The binder covered two neighbouring surfaces of a bacterial DUF971 domain-containing protein: an exposed strand edge with hydrophobic side chains beside it, and a patch where strands met loops and short helices. It was a 93-residue minibinder with an N-terminal strand and three helices.

Target sequence: MGVNKKTFAKEVSVNTAEQTLTIIWGDGHQTVFPLEGLRKSCPCAVCAGGHENMGKPIDPDIFKKPPTQTWTITNLEEMGNYAVQIYWGDGHNTGIYQWESLRSMCPCDICQPE

Starting binder: NITLPPSLDEEEDEEKKEEYRKRFRQLFKDVKRLLIRLIKKEKKTNDKKLKKIVKDILNFYHEAIRYFKKGDPYRALYLAMNLQDYIQYYLQQ

Modelled complex:
């Protein structure tokens, strides 16, 4: 089985001033997520509306919506090689974002040609 | 600015897994207590919506245990944390 470089996160950084989370993938692609969209797309059971919905990728258009507030991230914790847990400044920490889901939701024009 | 370091090596990964197993065991004691309280609430109120939620949570509960027993403590702890939060949410409704 080949390693899928497209969903391998080489580097993850948070820029609070720009309100973005940036991922550099193993294939060299760069994804920039507005923090607003990440918080509003939190995949936990409460946010997603039930455990059958948790962990599922959502429509990347969430990342095009104007921000409603300033968000902070206080910690990132890798869960093995499959996901990252985001600790939000509002105390929310049950959102675990799978790398494969994050790549599928990349909002850039190449990934989302619509 | 927060930067996530690169992937864990095998030794670091096993240490993280053991940390997650310990967290799972401790957390799941609370999950069991919360689940009992939610089932009592469902039976007391006979609420159709809550009955469906309890059924969903029971499936969720068994899934978390299954991942823990088959040696995936990352996924097990993820499920356990979400179980706790989900049960608490409906206890407060």
């Amino acid at each position: 089985m080949g390693v899928n470089k497209k969903t391998f996160a080489k580097e993850v950084s948070v820029n609070t001033a720009e309100q973005t989370l940036t991922i550099i993938w193993g294939d060299g692609h760069q994804t920039v997520f507005p923090l607003e969209g990440l918080r509003k797309s939190c995949p936990c059971a409460v946010c997603a509306g039930g455990h059958e919905n948790m962990g599922k990728p959502i429509d990347p258009d969430i990342f095009k919506k104007p921000p409603t507030q300033t968000w902070t991230i206080t910690n990132l914790e890798e869960m093995g090689n499959y996901a990252v847990q985001i600790y939000w400044g509002d105390g929310h920490n049950t959102g675990i974002y799978q790398w494969e889901s994050l790549r599928s939701m990349c909002p850039c024009d190449i990934c989302q040609p619509e | 600015n927060i930067t996530l370091p690169p992937s864990l090596d095998e030794e670091e990964d096993e240490e993280k897994k053991e940390e997650y197993r310990k967290r799972f065991r401790q957390l799941f004691k609370d999950v069991k207590r919360l689940l009992i309280r939610l089932i009592k609430k469902e039976k007391k109120t006979n609420d159709k919506k809550l009955k469906k939620i309890v059924k969903d949570i029971l499936n969720f509960y068994h899934e978390a245990i299954r991942y823990f027993k088959k040696g995936d403590p990352y996924r097990a702890l993820y499920l356990a944390m979400n179980l706790q939060d989900y049960i608490q949410y409906y206890l407060q409704q």

All structures and binding outcomes here were predicted, not measured. At the start, binder Ile2 and Leu4 made backbone hydrogen bonds with target Val14 and Val12. The binder's third helix crossed the other patch, where its Asn82 hydrogen-bonded to the backbones of target Ala45 and Thr94. Each candidate carried script-chosen mutations to the best binder so far, the incumbent, and only an improvement was carried forward.

L58R+F60M+Y74F likely made the binder neither tighter nor looser than the starting design. Binder Met60 kept the phenylalanine's contacts with target His51 and Met54 but not Ala45. Binder Phe74 lay against target Met79 and Gly80 as the tyrosine had, and position 58 stayed out of the interface.

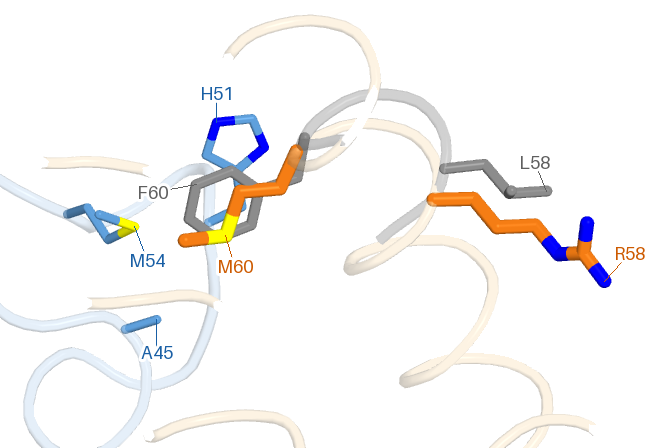
F60M and L58R with target Ala45, His51 and Met54; old side chains are gray, new ones orange and target residues blue. Each close-up shows one of several predicted models, with close polar atoms joined by dashes; some don't hold up in repeat predictions, and the text doesn't count them.

With L4I+P5R+Y20F applied, predicted binding was enhanced, and this candidate became the incumbent. Where proline had grazed target Glu78, binder Arg5 formed a salt bridge with target Glu11. Binder Ile4 kept the strand pairing but gave up target Glu78 and Trp99, while binder Phe20 stayed on target Met79 without the hydrogen bond to Glu77. The new grip on the strand edge may have outweighed those losses.

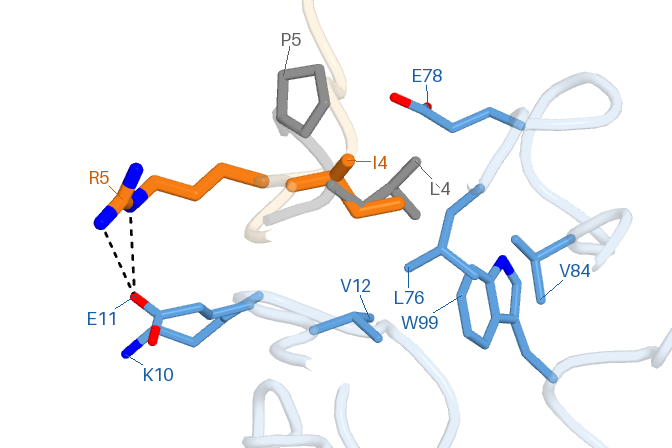
L4I and P5R with target Glu11, Val12, Leu76, Glu78 and Trp99.

The P6I+Y74D+L77N variant was predicted to be a worse binder than the incumbent. Binder Ile6 gained a backbone hydrogen bond with target Lys10 but left Val12. Binder Asp74 bonded to the backbone of target Gly80 but lost Met79, which binder Asn77 only brushed. Uncovering that hydrophobic methionine was a plausible cost.

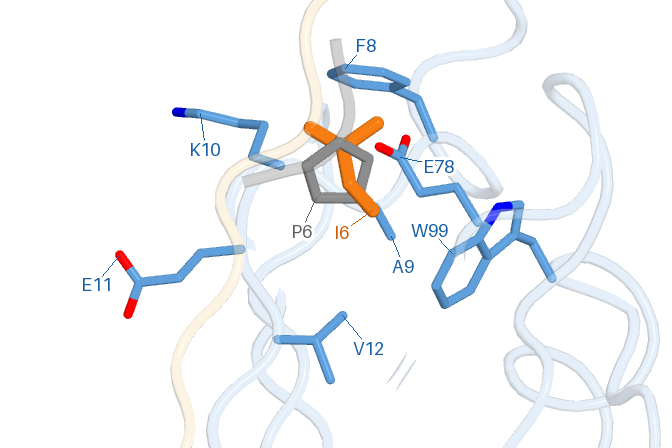
P6I with target Phe8, Ala9, Lys10, Val12 and Trp99.

F60M+Y89H was computed to make the binder tighter, and both mutations were kept. Binder Met60 reached target Met54 as well as His51, whereas the incumbent's phenylalanine met only His51. Binder His89 took over the tyrosine's contact with target Val46. Flexible methionine may have fitted better, though it had also appeared in a neutral candidate and cannot take sole credit.

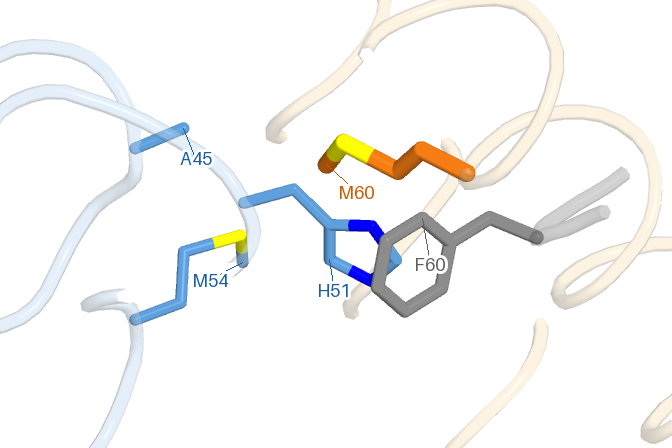
F60M with target Ala45, His51 and Met54.

With I4L+R5P+L8D applied, modelled binding was reduced. Binder Leu4 regained target Glu78 and Trp99, but binder Pro5 lost the salt bridge to target Glu11. Binder Leu8 had rested on target Val3 and Phe8, a nonpolar surface poorly suited to aspartate, which found no lasting partner.

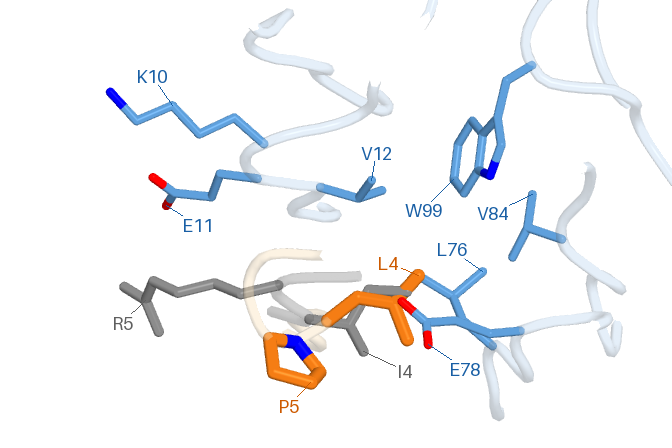
I4L and R5P with target Glu11, Val12, Glu78 and Trp99.

The E10I+F20K+N82G variant was a far worse binder than the incumbent in the prediction. Binder Ile10 gained target Glu78, Gly80 and Asn81, and binder Lys20 traded target Met79 for a salt bridge with Glu77. Binder Gly82, lacking a side chain, lost the hydrogen bonds to target Ala45 and Thr94 and the contact with Cys44, probably the heaviest cost.

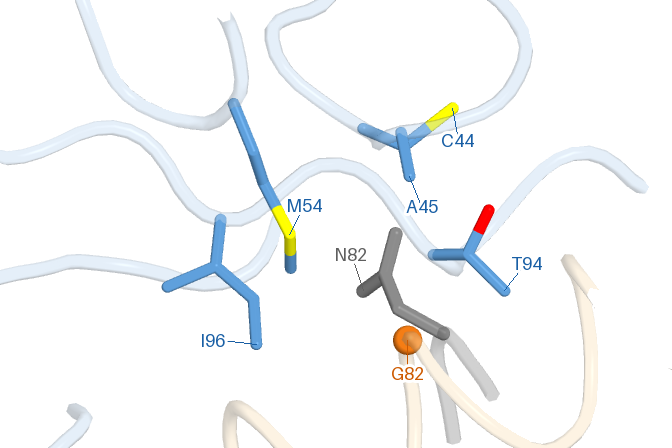
N82G with target Cys44, Ala45, Met54 and Thr94.

R5K+L79E+N82D was expected to make the binder much looser. Binder Lys5 touched target Glu11 without a salt bridge, and binder Glu79 lost the leucine's faint contacts. Binder Asp82 kept a bond to target Ala45 but not Thr94, and nearby packing against target Met54 and Val46 thinned. Unlike asparagine, charged aspartate has no side-chain hydrogen to donate, which may explain a poor fit.

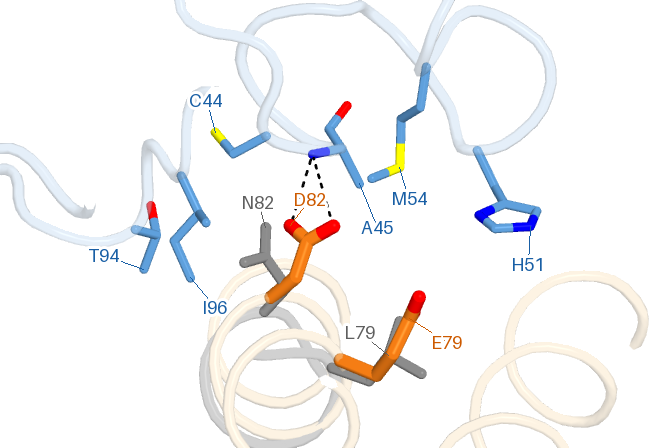
N82D and L79E with target Cys44, Ala45, His51, Met54 and Thr94.

With R5L+Y78S+Y86W applied, predicted binding was maintained, and the incumbent stayed. Binder Leu5 still lay against target Glu11, suggesting that the salt bridge was dispensable. The small binder Ser78 kept target Ile96 but lost Met54, while the larger binder Trp86 added target His51, so gains and losses may have cancelled.

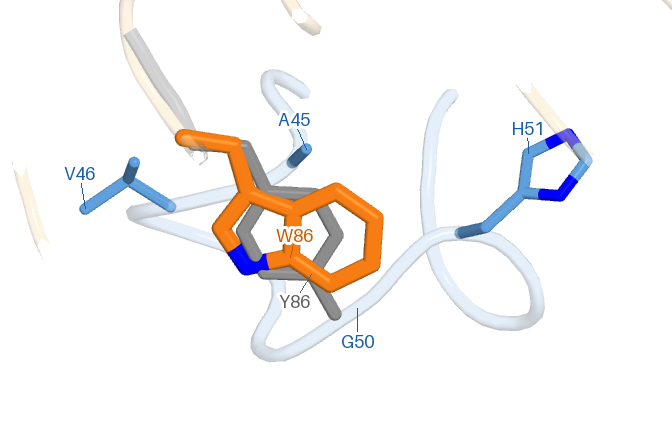
Y86W with target Ala45, Val46, Gly50 and His51.

The R5P+I87L variant was modelled as a far worse binder. Binder Pro5 lost target Glu11, and the hydrogen bonds from binder Asn1 and Ile2 to target Thr16 and Val14 disappeared, as though the strand tip had peeled away. Binder position 87 had no stable target contact with either side chain, although an effect through the binder's own fold remained possible.

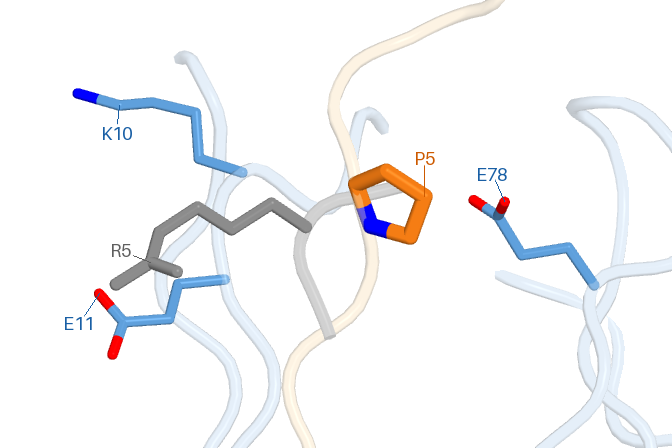
R5P with target Lys10, Glu11 and Glu78.

N1T+R5D+E63D made the binder looser, according to the prediction. Binder Thr1 met target Glu11 instead of bonding to Thr16, and binder Ile2 lost some packing. Binder Asp5 left target Glu11, plausibly because like charges repel. Binder Asp63 preserved the glutamate's hydrogen bond to target His51, making the N-terminal changes the likelier cause.

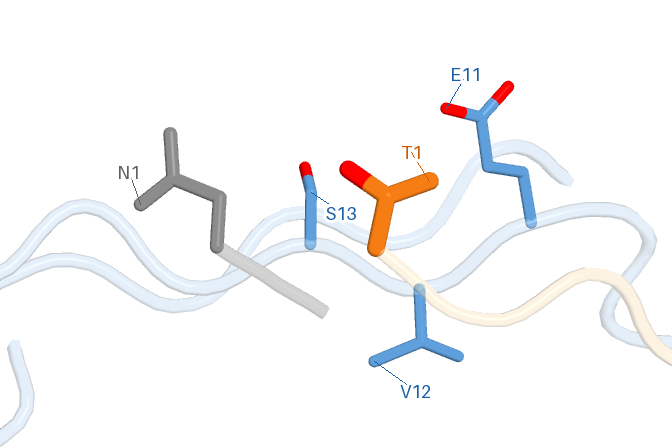
N1T with target Glu11, Val12 and Ser13, the old binder overlaid on the new pose.

With I4R+R5D+N82L applied, computed binding was greatly reduced. The pose shifted and the strand slipped register: binder Arg4 paired with target Lys10 instead of Val12, and binder Ile2 with target Val12 instead of Val14. The arginine gained a salt bridge to target Glu78, but binder Asp5 lost the one to target Glu11. Nonpolar binder Leu82 retained none of the asparagine's contacts.

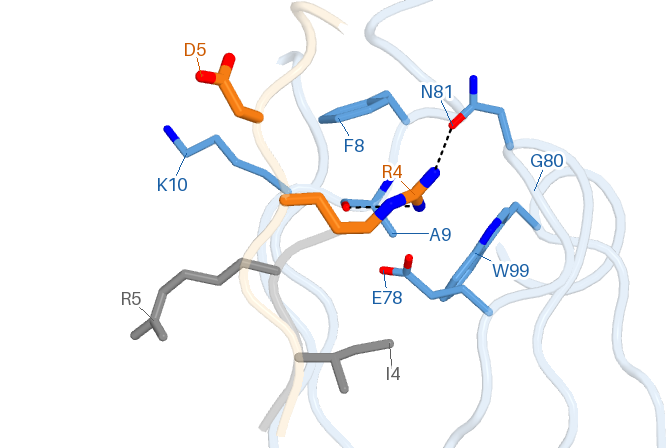
I4R and R5D with target Phe8, Lys10, Glu78 and Trp99, the old binder overlaid on the new pose.

The R5P+P6L+D30E variant was predicted to bind worse than the incumbent. Binder Pro5 again lost target Glu11, and binder Leu6 exchanged contact with target Val12 for a backbone bond to Lys10. Binder Ile2 and Ile4 both shed hydrophobic contacts, suggesting a poorly seated strand. Binder position 30 remained uninvolved.

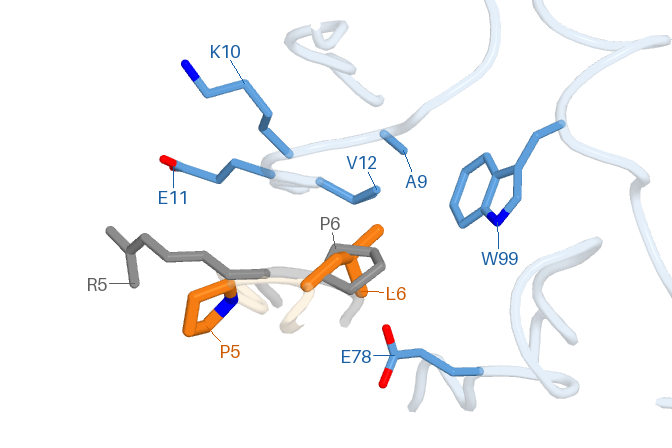
P6L and R5P with target Ala9, Lys10, Glu11, Val12 and Trp99.

N1A+I2V+M60L was expected to make the binder looser. Binder Ala1 lost the hydrogen bond to target Thr16, and the shorter binder Val2 no longer reached target Ile73 and Thr74. Binder Leu60 kept the methionine's partners, so the strand tip seemed the more probable weakness.

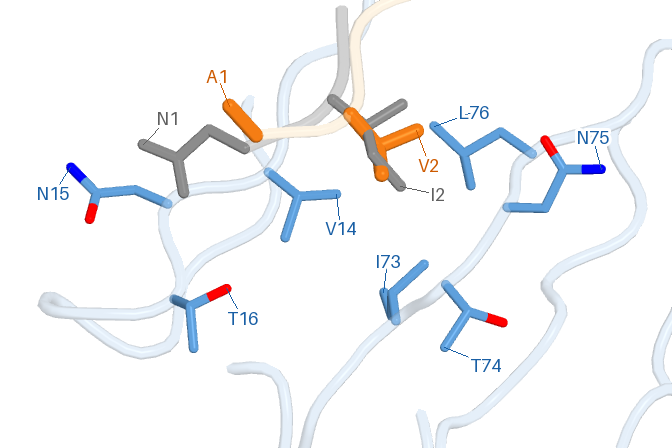
I2V and N1A with target Val14, Thr16, Ile73, Thr74 and Leu76.

With I2Y+R5Y+E11D applied, modelled binding was maintained, and the mutations were not kept. Binder Tyr2 lost target Ile73 and Thr74 but bonded to the backbone of Asn75. Binder Tyr5 lay against target Glu11 without a salt bridge. Binder Asp11 formed hydrogen bonds to target Asn81 that the glutamate had not, perhaps making up the difference.

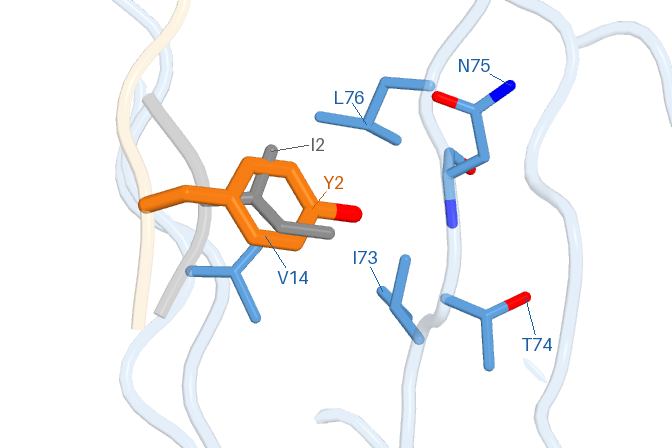
I2Y with target Val14, Ile73, Thr74, Asn75 and Leu76.

The S7A+L8F+R75K variant was computed to be a worse binder. Binder Ala7 retained the backbone hydrogen bond to target Glu78, and binder Phe8 met the same target residues as the leucine. Binder Lys75 had only a backbone hydrogen bond to target Tyr82, where arginine had leaned against that residue. Losing this packing may have mattered, though the contacts changed little overall.

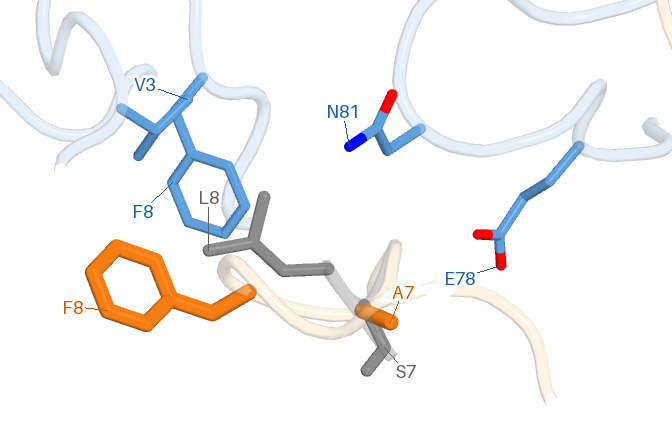
L8F and S7A with target Val3, Phe8, Glu78 and Asn81.

I53V+Y74F+M81I was predicted to make the binder tighter, and this candidate became the incumbent. Binder Ile81 touched target Thr94, whereas methionine had touched target Gln85. Binder Phe74 stayed on target Met79 and Gly80, and binder position 53 remained outside the interface. These small differences did not clearly explain the gain.

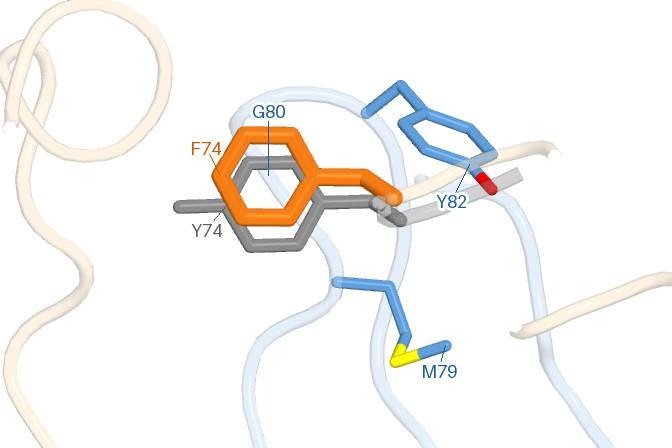
Y74F with target Met79, Gly80 and Tyr82.

With R5P+L8E+H89Y applied, expected binding was reduced. Binder Pro5 lost target Glu11, charged binder Glu8 left the nonpolar target Val3 and Phe8, and binder Pro6 came away from target Glu78 and Trp99. Binder Tyr89 met target Val46 as histidine had, pointing to the loop as the probable cause.

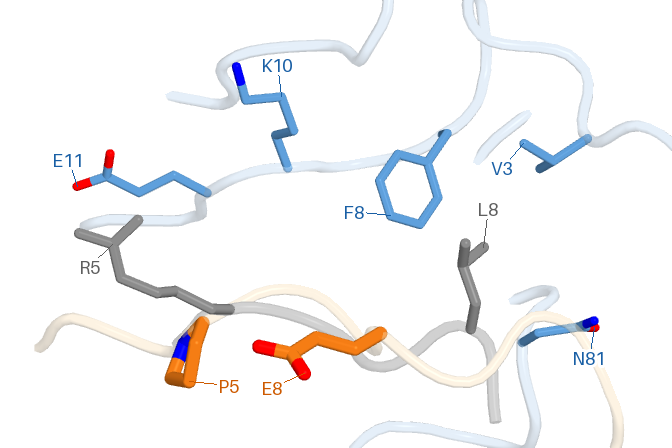
R5P and L8E with target Val3, Phe8, Lys10 and Glu11.

The D9N+F74L+R75K variant was a worse binder than the incumbent in the prediction. Binder Leu74 kept target Met79 but swapped Gly80 for Tyr82, while binder Lys75 lost the arginine's contact with that tyrosine. Binder Phe20 also left target Met79, and binder position 9 had no lasting partner before or after. Flat aromatic and guanidinium groups may have covered this patch better.

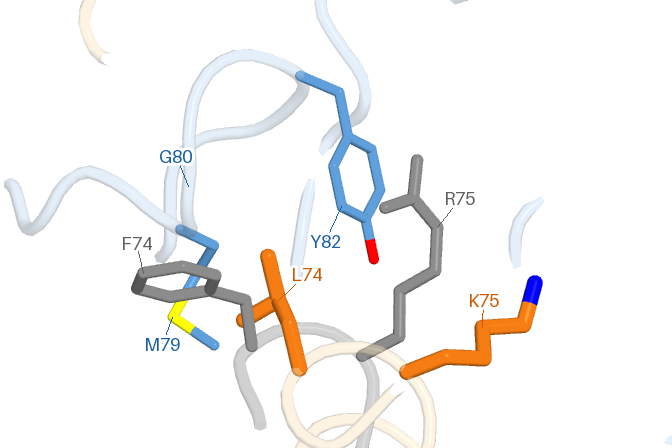
F74L and R75K with target Met79, Gly80 and Tyr82.

The best design overall combined L4I+P5R+Y20F, F60M+Y89H and I53V+Y74F+M81I. It was predicted to bind far better than the start, and its interface was modelled with confidence.

Final binder: NITIRPSLDEEEDEEKKEEFRKRFRQLFKDVKRLLIRLIKKEKKTNDKKLKKVVKDILNMYHEAIRYFKKGDPFRALYLAINLQDYIQHYLQQ

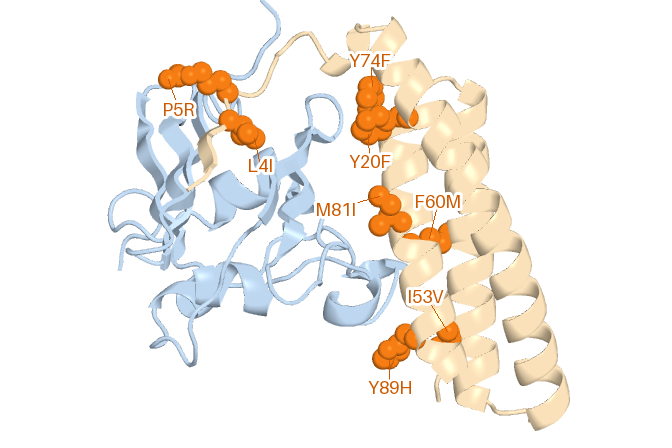
The whole final complex, with the target pale blue, the binder pale orange and side chains that differ from the start as orange spheres.

Although mutations always came in groups, the predictions favored a binder strand held in register against target Val12 and Val14, with Asn1 at its tip, a large side chain at position 2, isoleucine at 4 and proline at 6. Binder position 5 did best when it reached target Glu11: arginine added a salt bridge, leucine and tyrosine appeared tolerable, and every candidate introducing proline or aspartate fared worse. Leucine suited binder position 8, against target Val3 and Phe8, whereas acidic residues lost that contact.

On the helices, the predictions most clearly favored binder Asn82, whose amide bonded to the backbones of target Ala45 and Thr94; candidates with glycine, aspartate or leucine there all fell far behind. They also favored aromatic rings at binder positions 20 and 74 over target Met79, arginine rather than lysine at binder position 75 against target Tyr82, and binder Met60 beside target His51 and Met54. New hydrogen bonds or salt bridges elsewhere did not rescue candidates that gave up the strand register or that asparagine.